User: What is the target, and where does the binder sit?

Expert: The target is a DUF473 domain-containing protein from Methanosarcinaceae. Its site combines helix, strand and loop residues into a largely hydrophobic surface with several charged side chains. All structures and binding outcomes here come from computed models of the complex, not from measurements.

User: The target sequence is: MEYIALTGIADSVIEILKKHELRTLEIRNPQNFFGVLGLNAGDSVLLTSTSLQDLTDGTSGLIAKVIQKEISVHSFVSSNDLYIEERETLSARIQLECRHMARVRSVISNEIGKPVRVDARDISCYEAR
The starting minibinder, 63 residues long, is: NKKKIYRILKNMLIDLFKASPKFVEKEIEDAVEEYLKGMDGDEYKKAKEEIIEAAKKYHAKKQ

Predicted structure:
Amino acid sequence: MEYIALTGIADSVIEILKKHELRTLEIRNPQNFFGVLGLNAGDSVLLTSTSLQDLTDGTSGLIAKVIQKEISVHSFVSSNDLYIEERETLSARIQLECRHMARVRSVISNEIGKPVRVDARDISCYEAR
Amino acid sequence: NKKKIYRILKNMLIDLFKASPKFVEKEIEDAVEEYLKGMDGDEYKKAKEEIIEAAKKYHAKKQ
Repeated sequence: MEYIALTGIADSVIEILKKHELRTLEIRNPQNFFGVLGLNAGDSVLLTSTSLQDLTDGTSGLIAKVIQKEISVHSFVSSNDLYIEERETLSARIQLECRHMARVRSVISNEIGKPVRVDARDISCYEAR
Repeated sequence: NKKKIYRILKNMLIDLFKASPKFVEKEIEDAVEEYLKGMDGDEYKKAKEEIIEAAKKYHAKKQ
């Protein structure tokens, strides 16, 4: 089954989602942000701690359902003693419901600046409970 | 508001492609087509060129 993949998600975050089954993540990483732009409520997404560069067949991930997402502009201040610069960026908050584990069979797309897409086989939903 | 969002997306693409392991112009072109295609035609061309040149210049320095 084809999924958008979010890569480099800390193992601790994935374990919290397995344990509590519902969690909101803040996505500021640009590569993952572009993945979230391709997601809608009701879609499933693969989460992995594996980096984009290391993603391959056999990679394990957690399948979660997108419950909701919110895209927002964040302003933050970069300064030194003499100058203040206001910078703007986009971030996403995505509420995820844990579904099951999966294993990557093939990487469909891993280009920089595009949603990462994988074909994955579903495996046990009880692995981390 | 829409113009502001595209400006922010352009800058995010610059940062992303400077941080990539190598310069691949086609990857930049595809991302620009996906995320910036709603820009006015002149602004689209300028943004595309700006992203490509920023990434190319940065990667040339790394060599």
How do they meet?

Expert: On binder helix 1, Ile5 and Ile8 lie against the target's strands around Leu90, while Met12, Leu13 and Leu16 cover the target's helical patch around Pro30 and Phe34. Binder Lys4 and Arg7 form salt bridges with target Glu88. Binder helix 2 meets target Phe34, Leu37 and the loop around Gly113. Each step is compared with the incumbent, the best design so far.

User: What does the binder substitution Asp15→Tyr do?

Expert: It is predicted to weaken binding. Asp15, on helix 1, only grazes target Arg87, and the variant cannot be placed reliably. Losing a negative charge near that arginine may matter.

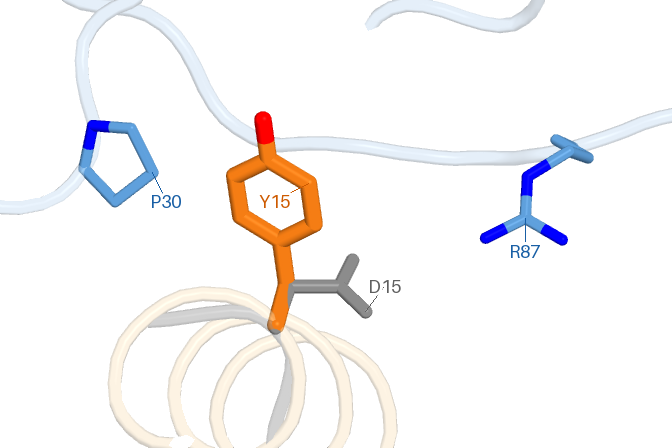
Asp15→Tyr is overlaid on the earlier pose near target Pro30 and Arg87, with the old side chain gray, the new one orange and target residues blue. Dashes in these pictures mark polar contacts in a single prediction; the text goes by what most predictions agree on, which may be fewer bonds.

User: And Lys4→Tyr?

Expert: It ranks about the same, so Lys4 stays. Tyrosine replaces the salt bridge to target Glu88 with a hydrogen bond and packs against target Val73 and Glu88, apparently an even trade.

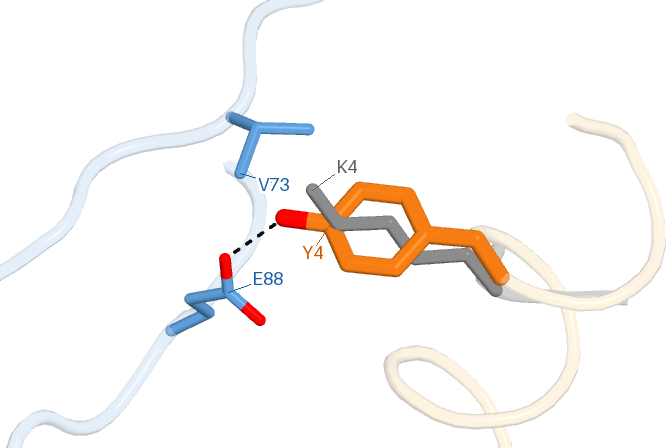
Lys4→Tyr is shown beside target Val73 and Glu88.

User: How does Leu16→Arg fare?

Expert: It ranks worse. Leu16, on helix 1, nestles among target Pro30, Gln31, Phe34 and Ile112. The variant's pose is uncertain, but a charge probably suits this mostly nonpolar patch poorly.

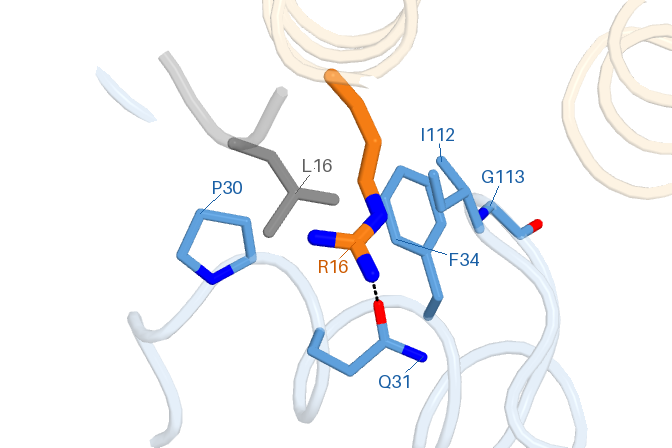
Leu16→Arg is shown among target Pro30, Gln31, Phe34 and Ile112.

User: What about Tyr35→Gln on helix 2?

Expert: It is predicted to bind far better and becomes the incumbent. Tyrosine touches target Phe34 and Leu37 and hydrogen-bonds to the Phe34 backbone. Glutamine still touches Phe34 but bonds to the backbone of target Gly113, so its slimmer amide may seat the helix better against the loop. Meanwhile, binder Glu34 gains contact with target Lys114, and binder Asp30 loses its salt bridge to that lysine.

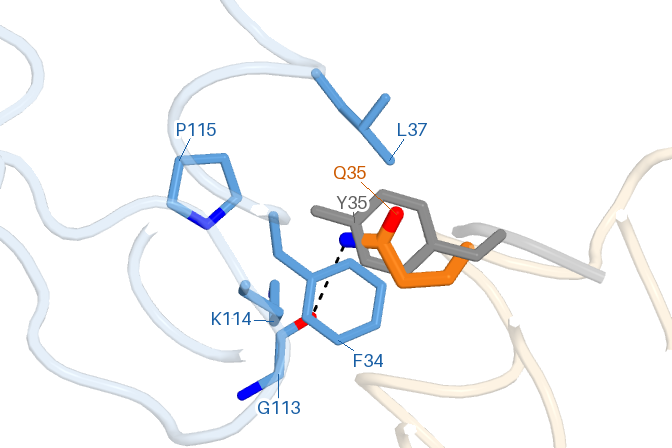
Tyr35→Gln is shown with target Phe34, Leu37, Gly113 and Lys114.

User: What happens with Leu13→Ile and Pro21→Glu together?

Expert: The pair ranks worse. Isoleucine touches target Phe34 as leucine does, while position 21, in the binder's loop, loses a faint contact with target Ile112. These small differences do not explain the drop or single out either substitution.

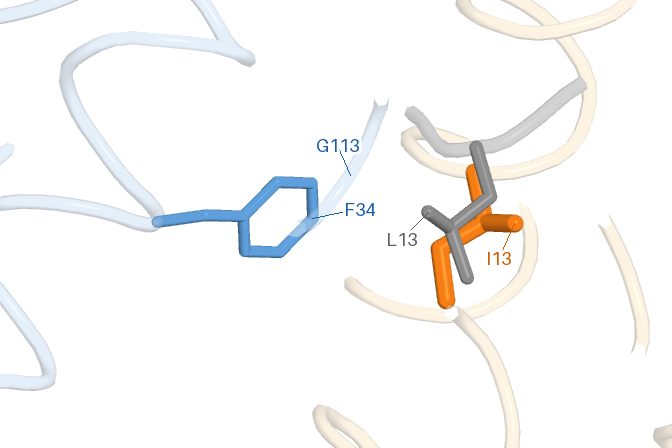
Leu13→Ile is shown near target Phe34 and Gly113.

User: And Gln35→Arg?

Expert: It is predicted to bind far worse. Arginine stays against target Phe34 but hydrogen-bonds to its backbone instead of that of target Gly113. Tyrosine does likewise, which suggests that the bond's partner matters.

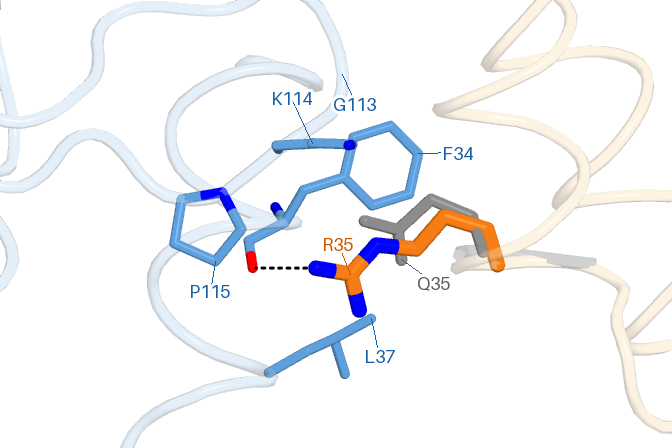
Gln35→Arg is shown with target Phe34, Leu37 and Gly113.

User: What does Ile8→Lys do?

Expert: It ranks far worse. Ile8 rests on target Val73, Glu88, Thr89 and Leu90. Lysine gains a salt bridge to Glu88 but leaves Val73 and Thr89, and binder Ile5 comes away from target Leu90. The charge pair apparently cannot replace snug hydrophobic packing.

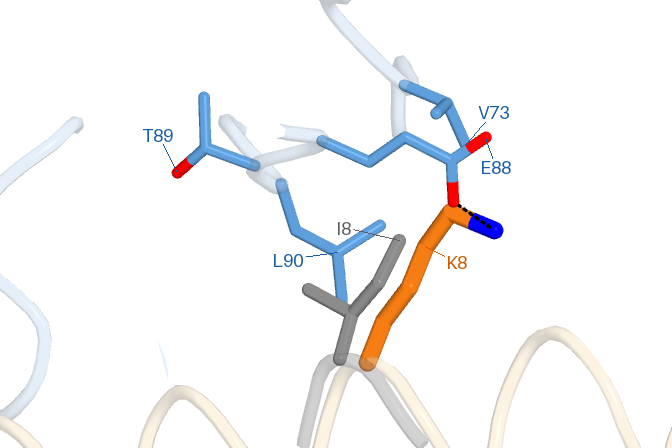
Ile8→Lys is shown against target Val73, Glu88, Thr89 and Leu90.

User: How about Leu13→Gln?

Expert: It is predicted to weaken binding greatly. Leucine lies against target Phe34, whereas the variant has no dependable pose. A polar amide is probably a poor cover for this part of the ring.

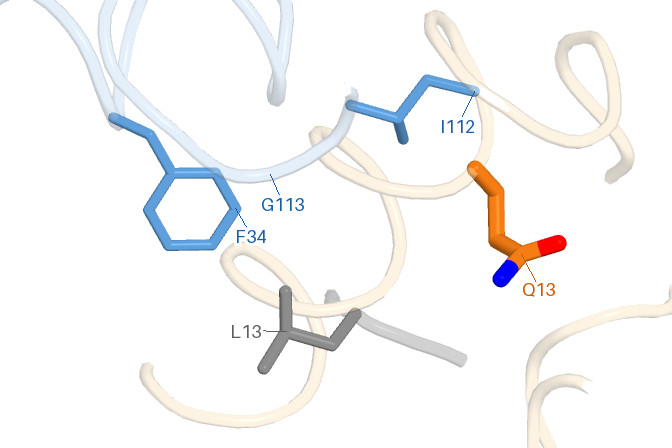
Leu13→Gln is overlaid on the earlier pose near target Phe34, Ile112 and Gly113.

User: And Glu27→Asp with Gln35→Leu, both on helix 2?

Expert: Together they rank far worse, and the binder's placement becomes uncertain. Glu27 only brushes target Ile112, while leucine cannot make glutamine's hydrogen bond to target Gly113. That loss is a plausible cause, though neither substitution is isolated.

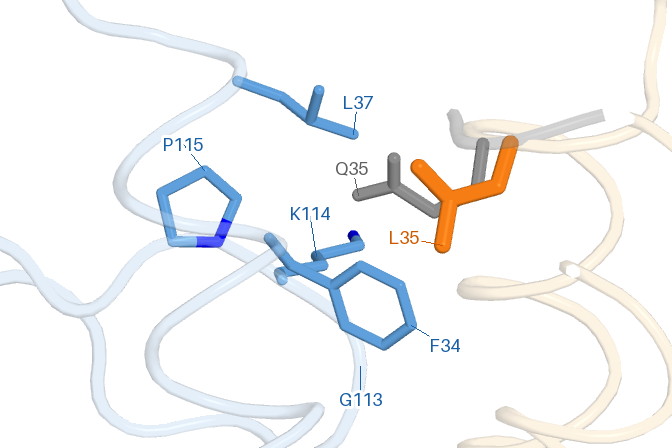
Gln35→Leu is shown with target Phe34, Leu37 and Gly113.

User: What comes of Phe17→Ile on helix 1?

Expert: It is predicted to bind worse. Both side chains touch target Ile112, but binder Glu27 now sits against target Glu111. Repulsion between those acids may contribute.

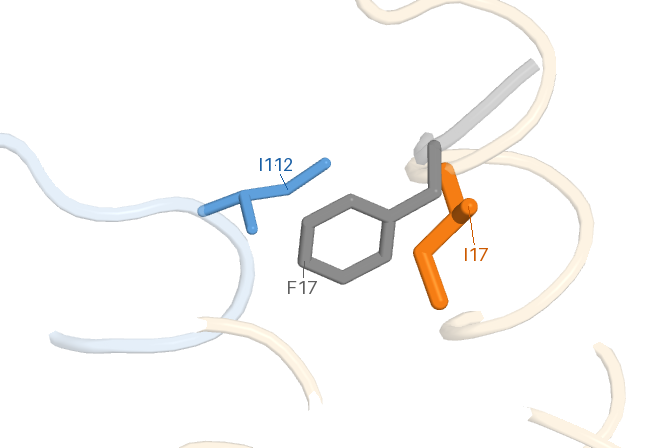
Phe17→Ile is shown beside target Ile112.

User: What about Met12→Phe with Leu16→Ala?

Expert: The combination ranks far worse and yields no trustworthy pose. In the incumbent, Met12 fits against target Pro30, Phe33 and Leu90, and Leu16 against target Phe34 and Ile112. A rigid ring might crowd the first spot, and alanine might leave a gap at the second, but their effects cannot be separated.

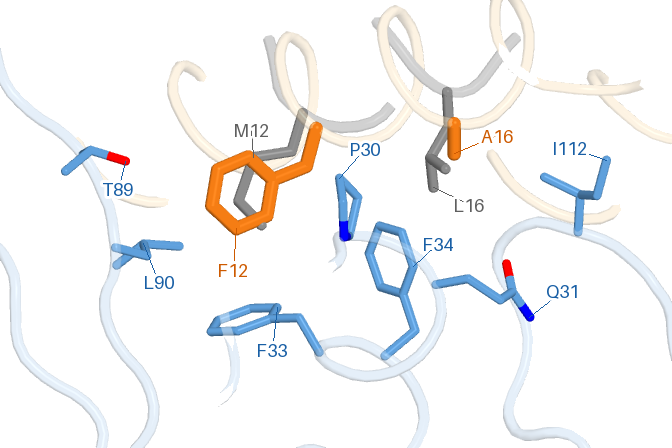
Met12→Phe and Leu16→Ala are shown among target Pro30, Phe33, Phe34, Leu90 and Ile112.

User: And Leu13→Phe with Glu34→Asp?

Expert: This pair is predicted to weaken binding. Phenylalanine still touches target Phe34, and the shorter aspartate keeps glutamate's salt bridge to target Lys114 without its packing. Binder Gln35 also loses its bond to target Gly113, perhaps because one substitution or both shift helix 2.

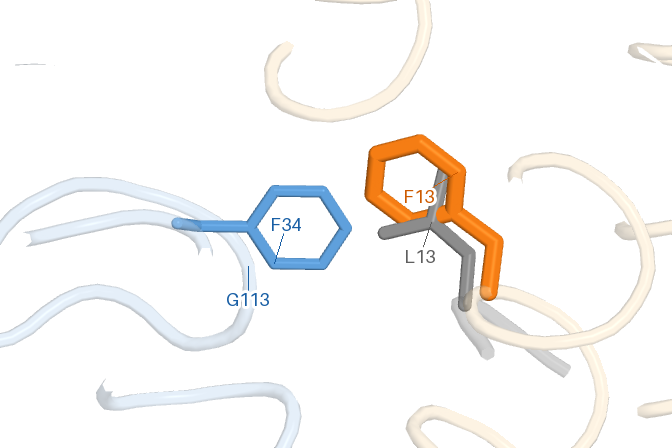
Leu13→Phe is shown near target Phe34 and Gly113.

User: How does Ala31→His fare?

Expert: It ranks far worse. Ala31, on helix 2, sits directly against target Gly113. The variant cannot be positioned with confidence, but such a close approach probably leaves no room for a ring.

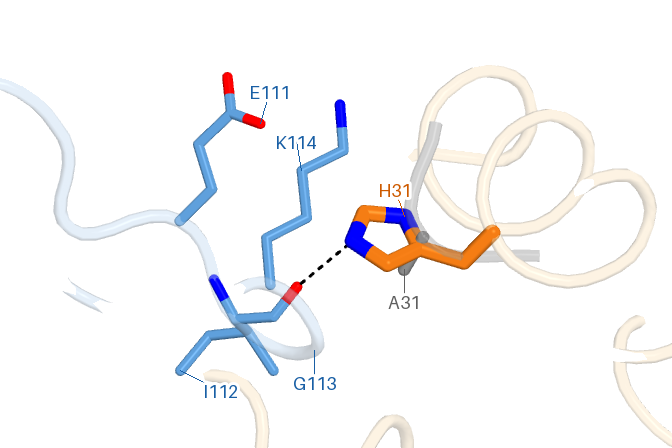
Ala31→His is shown beside the target loop from Glu111 to Lys114.

User: What does Glu34→Ala do?

Expert: It is predicted to strengthen binding and joins Gln35 in the incumbent. Alanine keeps the packing against target Lys114 and gives up the salt bridge, so contacts alone do not explain the gain. Exposed salt bridges often contribute little, and alanine's preference for helices may help.

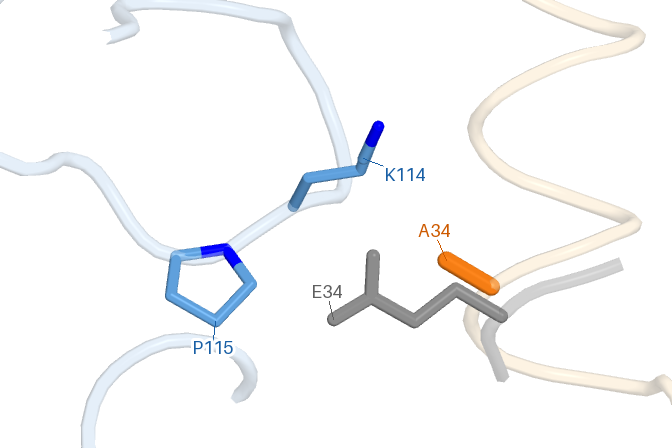
Glu34→Ala is shown with target Lys114 and Pro115.

User: What about Lys4→Arg with Ile5→Trp?

Expert: The pair ranks better, and both are carried forward. Arginine keeps the salt bridge to target Glu88 and adds contact with target Val73. Tryptophan retains isoleucine's contact with target Leu90 and also reaches target Leu37 and Ile71. Broader nonpolar coverage probably helps, though neither substitution can take sole credit.

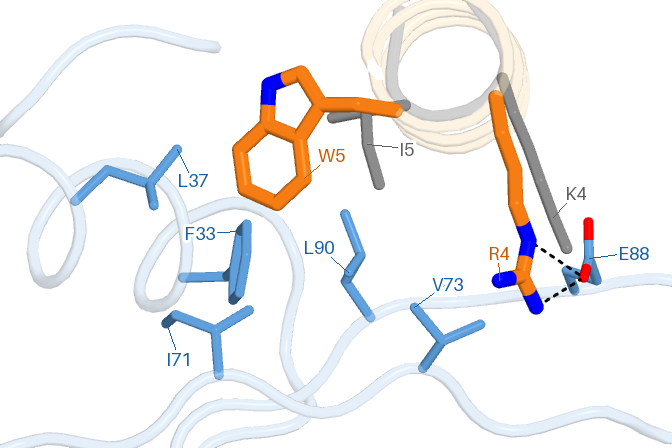
Lys4→Arg and Ile5→Trp are shown with target Leu37, Ile71, Val73, Glu88 and Leu90.

User: And Pro21→Asp?

Expert: Predicted binding is essentially unchanged, so Pro21 stays. Proline scarcely reaches target Ile112 and aspartate makes no lasting contact, consistent with a peripheral position.

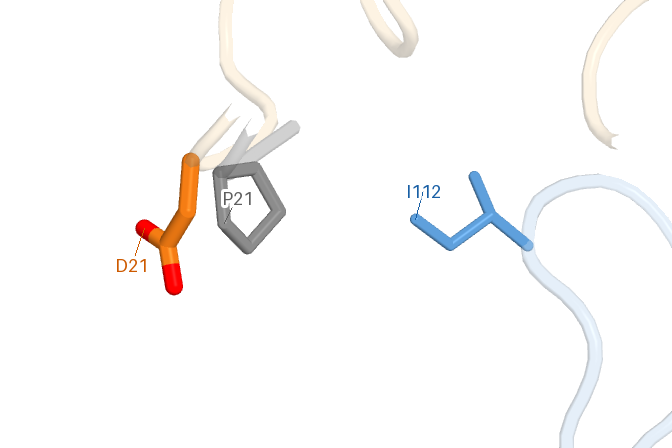
Pro21→Asp is shown near target Ile112.

User: How about Arg4→Tyr?

Expert: It is predicted to bind worse. Tyrosine packs against target Val73 and Glu88, with a hydrogen bond replacing the salt bridge. Unlike lysine, arginine already reaches Val73, which may explain why tyrosine matches the former but trails the latter.

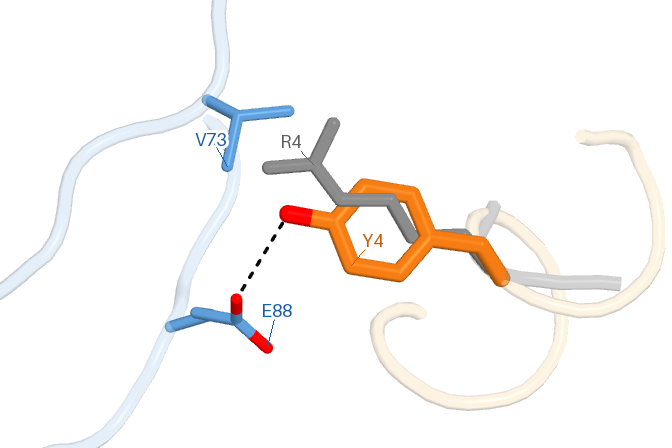
Arg4→Tyr is shown beside target Val73 and Glu88.

User: Which design ranks best overall?

Expert: The incumbent carrying Lys4→Arg, Ile5→Trp, Glu34→Ala and Tyr35→Gln ranks far better than the start, with a confidently predicted interface.

Its sequence is: NKKRWYRILKNMLIDLFKASPKFVEKEIEDAVEAQLKGMDGDEYKKAKEEIIEAAKKYHAKKQ

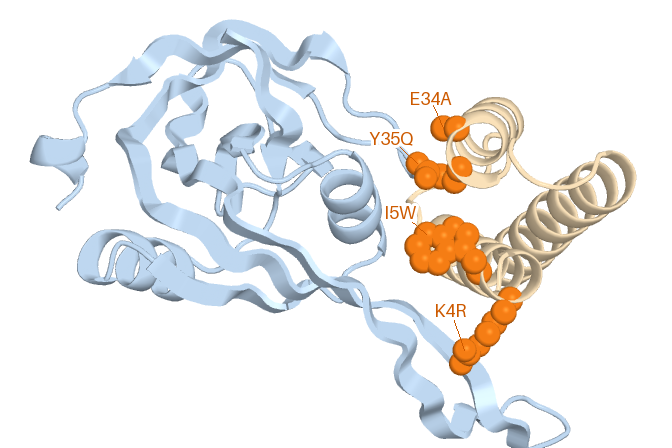
The whole complex shows the target in pale blue and the binder in pale orange, with side chains that differ from the start as orange spheres.

User: What does this target want from a binder?

Expert: The predictions favor a hydrophobic face on binder helix 1. Trp5 and Ile8 cover the strands around target Leu90, Met12 meets target Pro30 and Phe33, and Leu13, Leu16 and Phe17 cover target Phe34 and Ile112. Complementary charges flank that face, with binder Arg4 and Arg7 pairing with target Glu88, and binder Asp15 with target Arg87.

On binder helix 2, they favor small side chains at positions 31 and 34 against the target loop, and glutamine at 35 to hydrogen-bond with the backbone of target Gly113. They disfavor charged or polar residues at binder positions 8, 13 and 16, bulk at 31, and substitutions that sacrifice the Gly113 bond or trade hydrophobic packing for a salt bridge.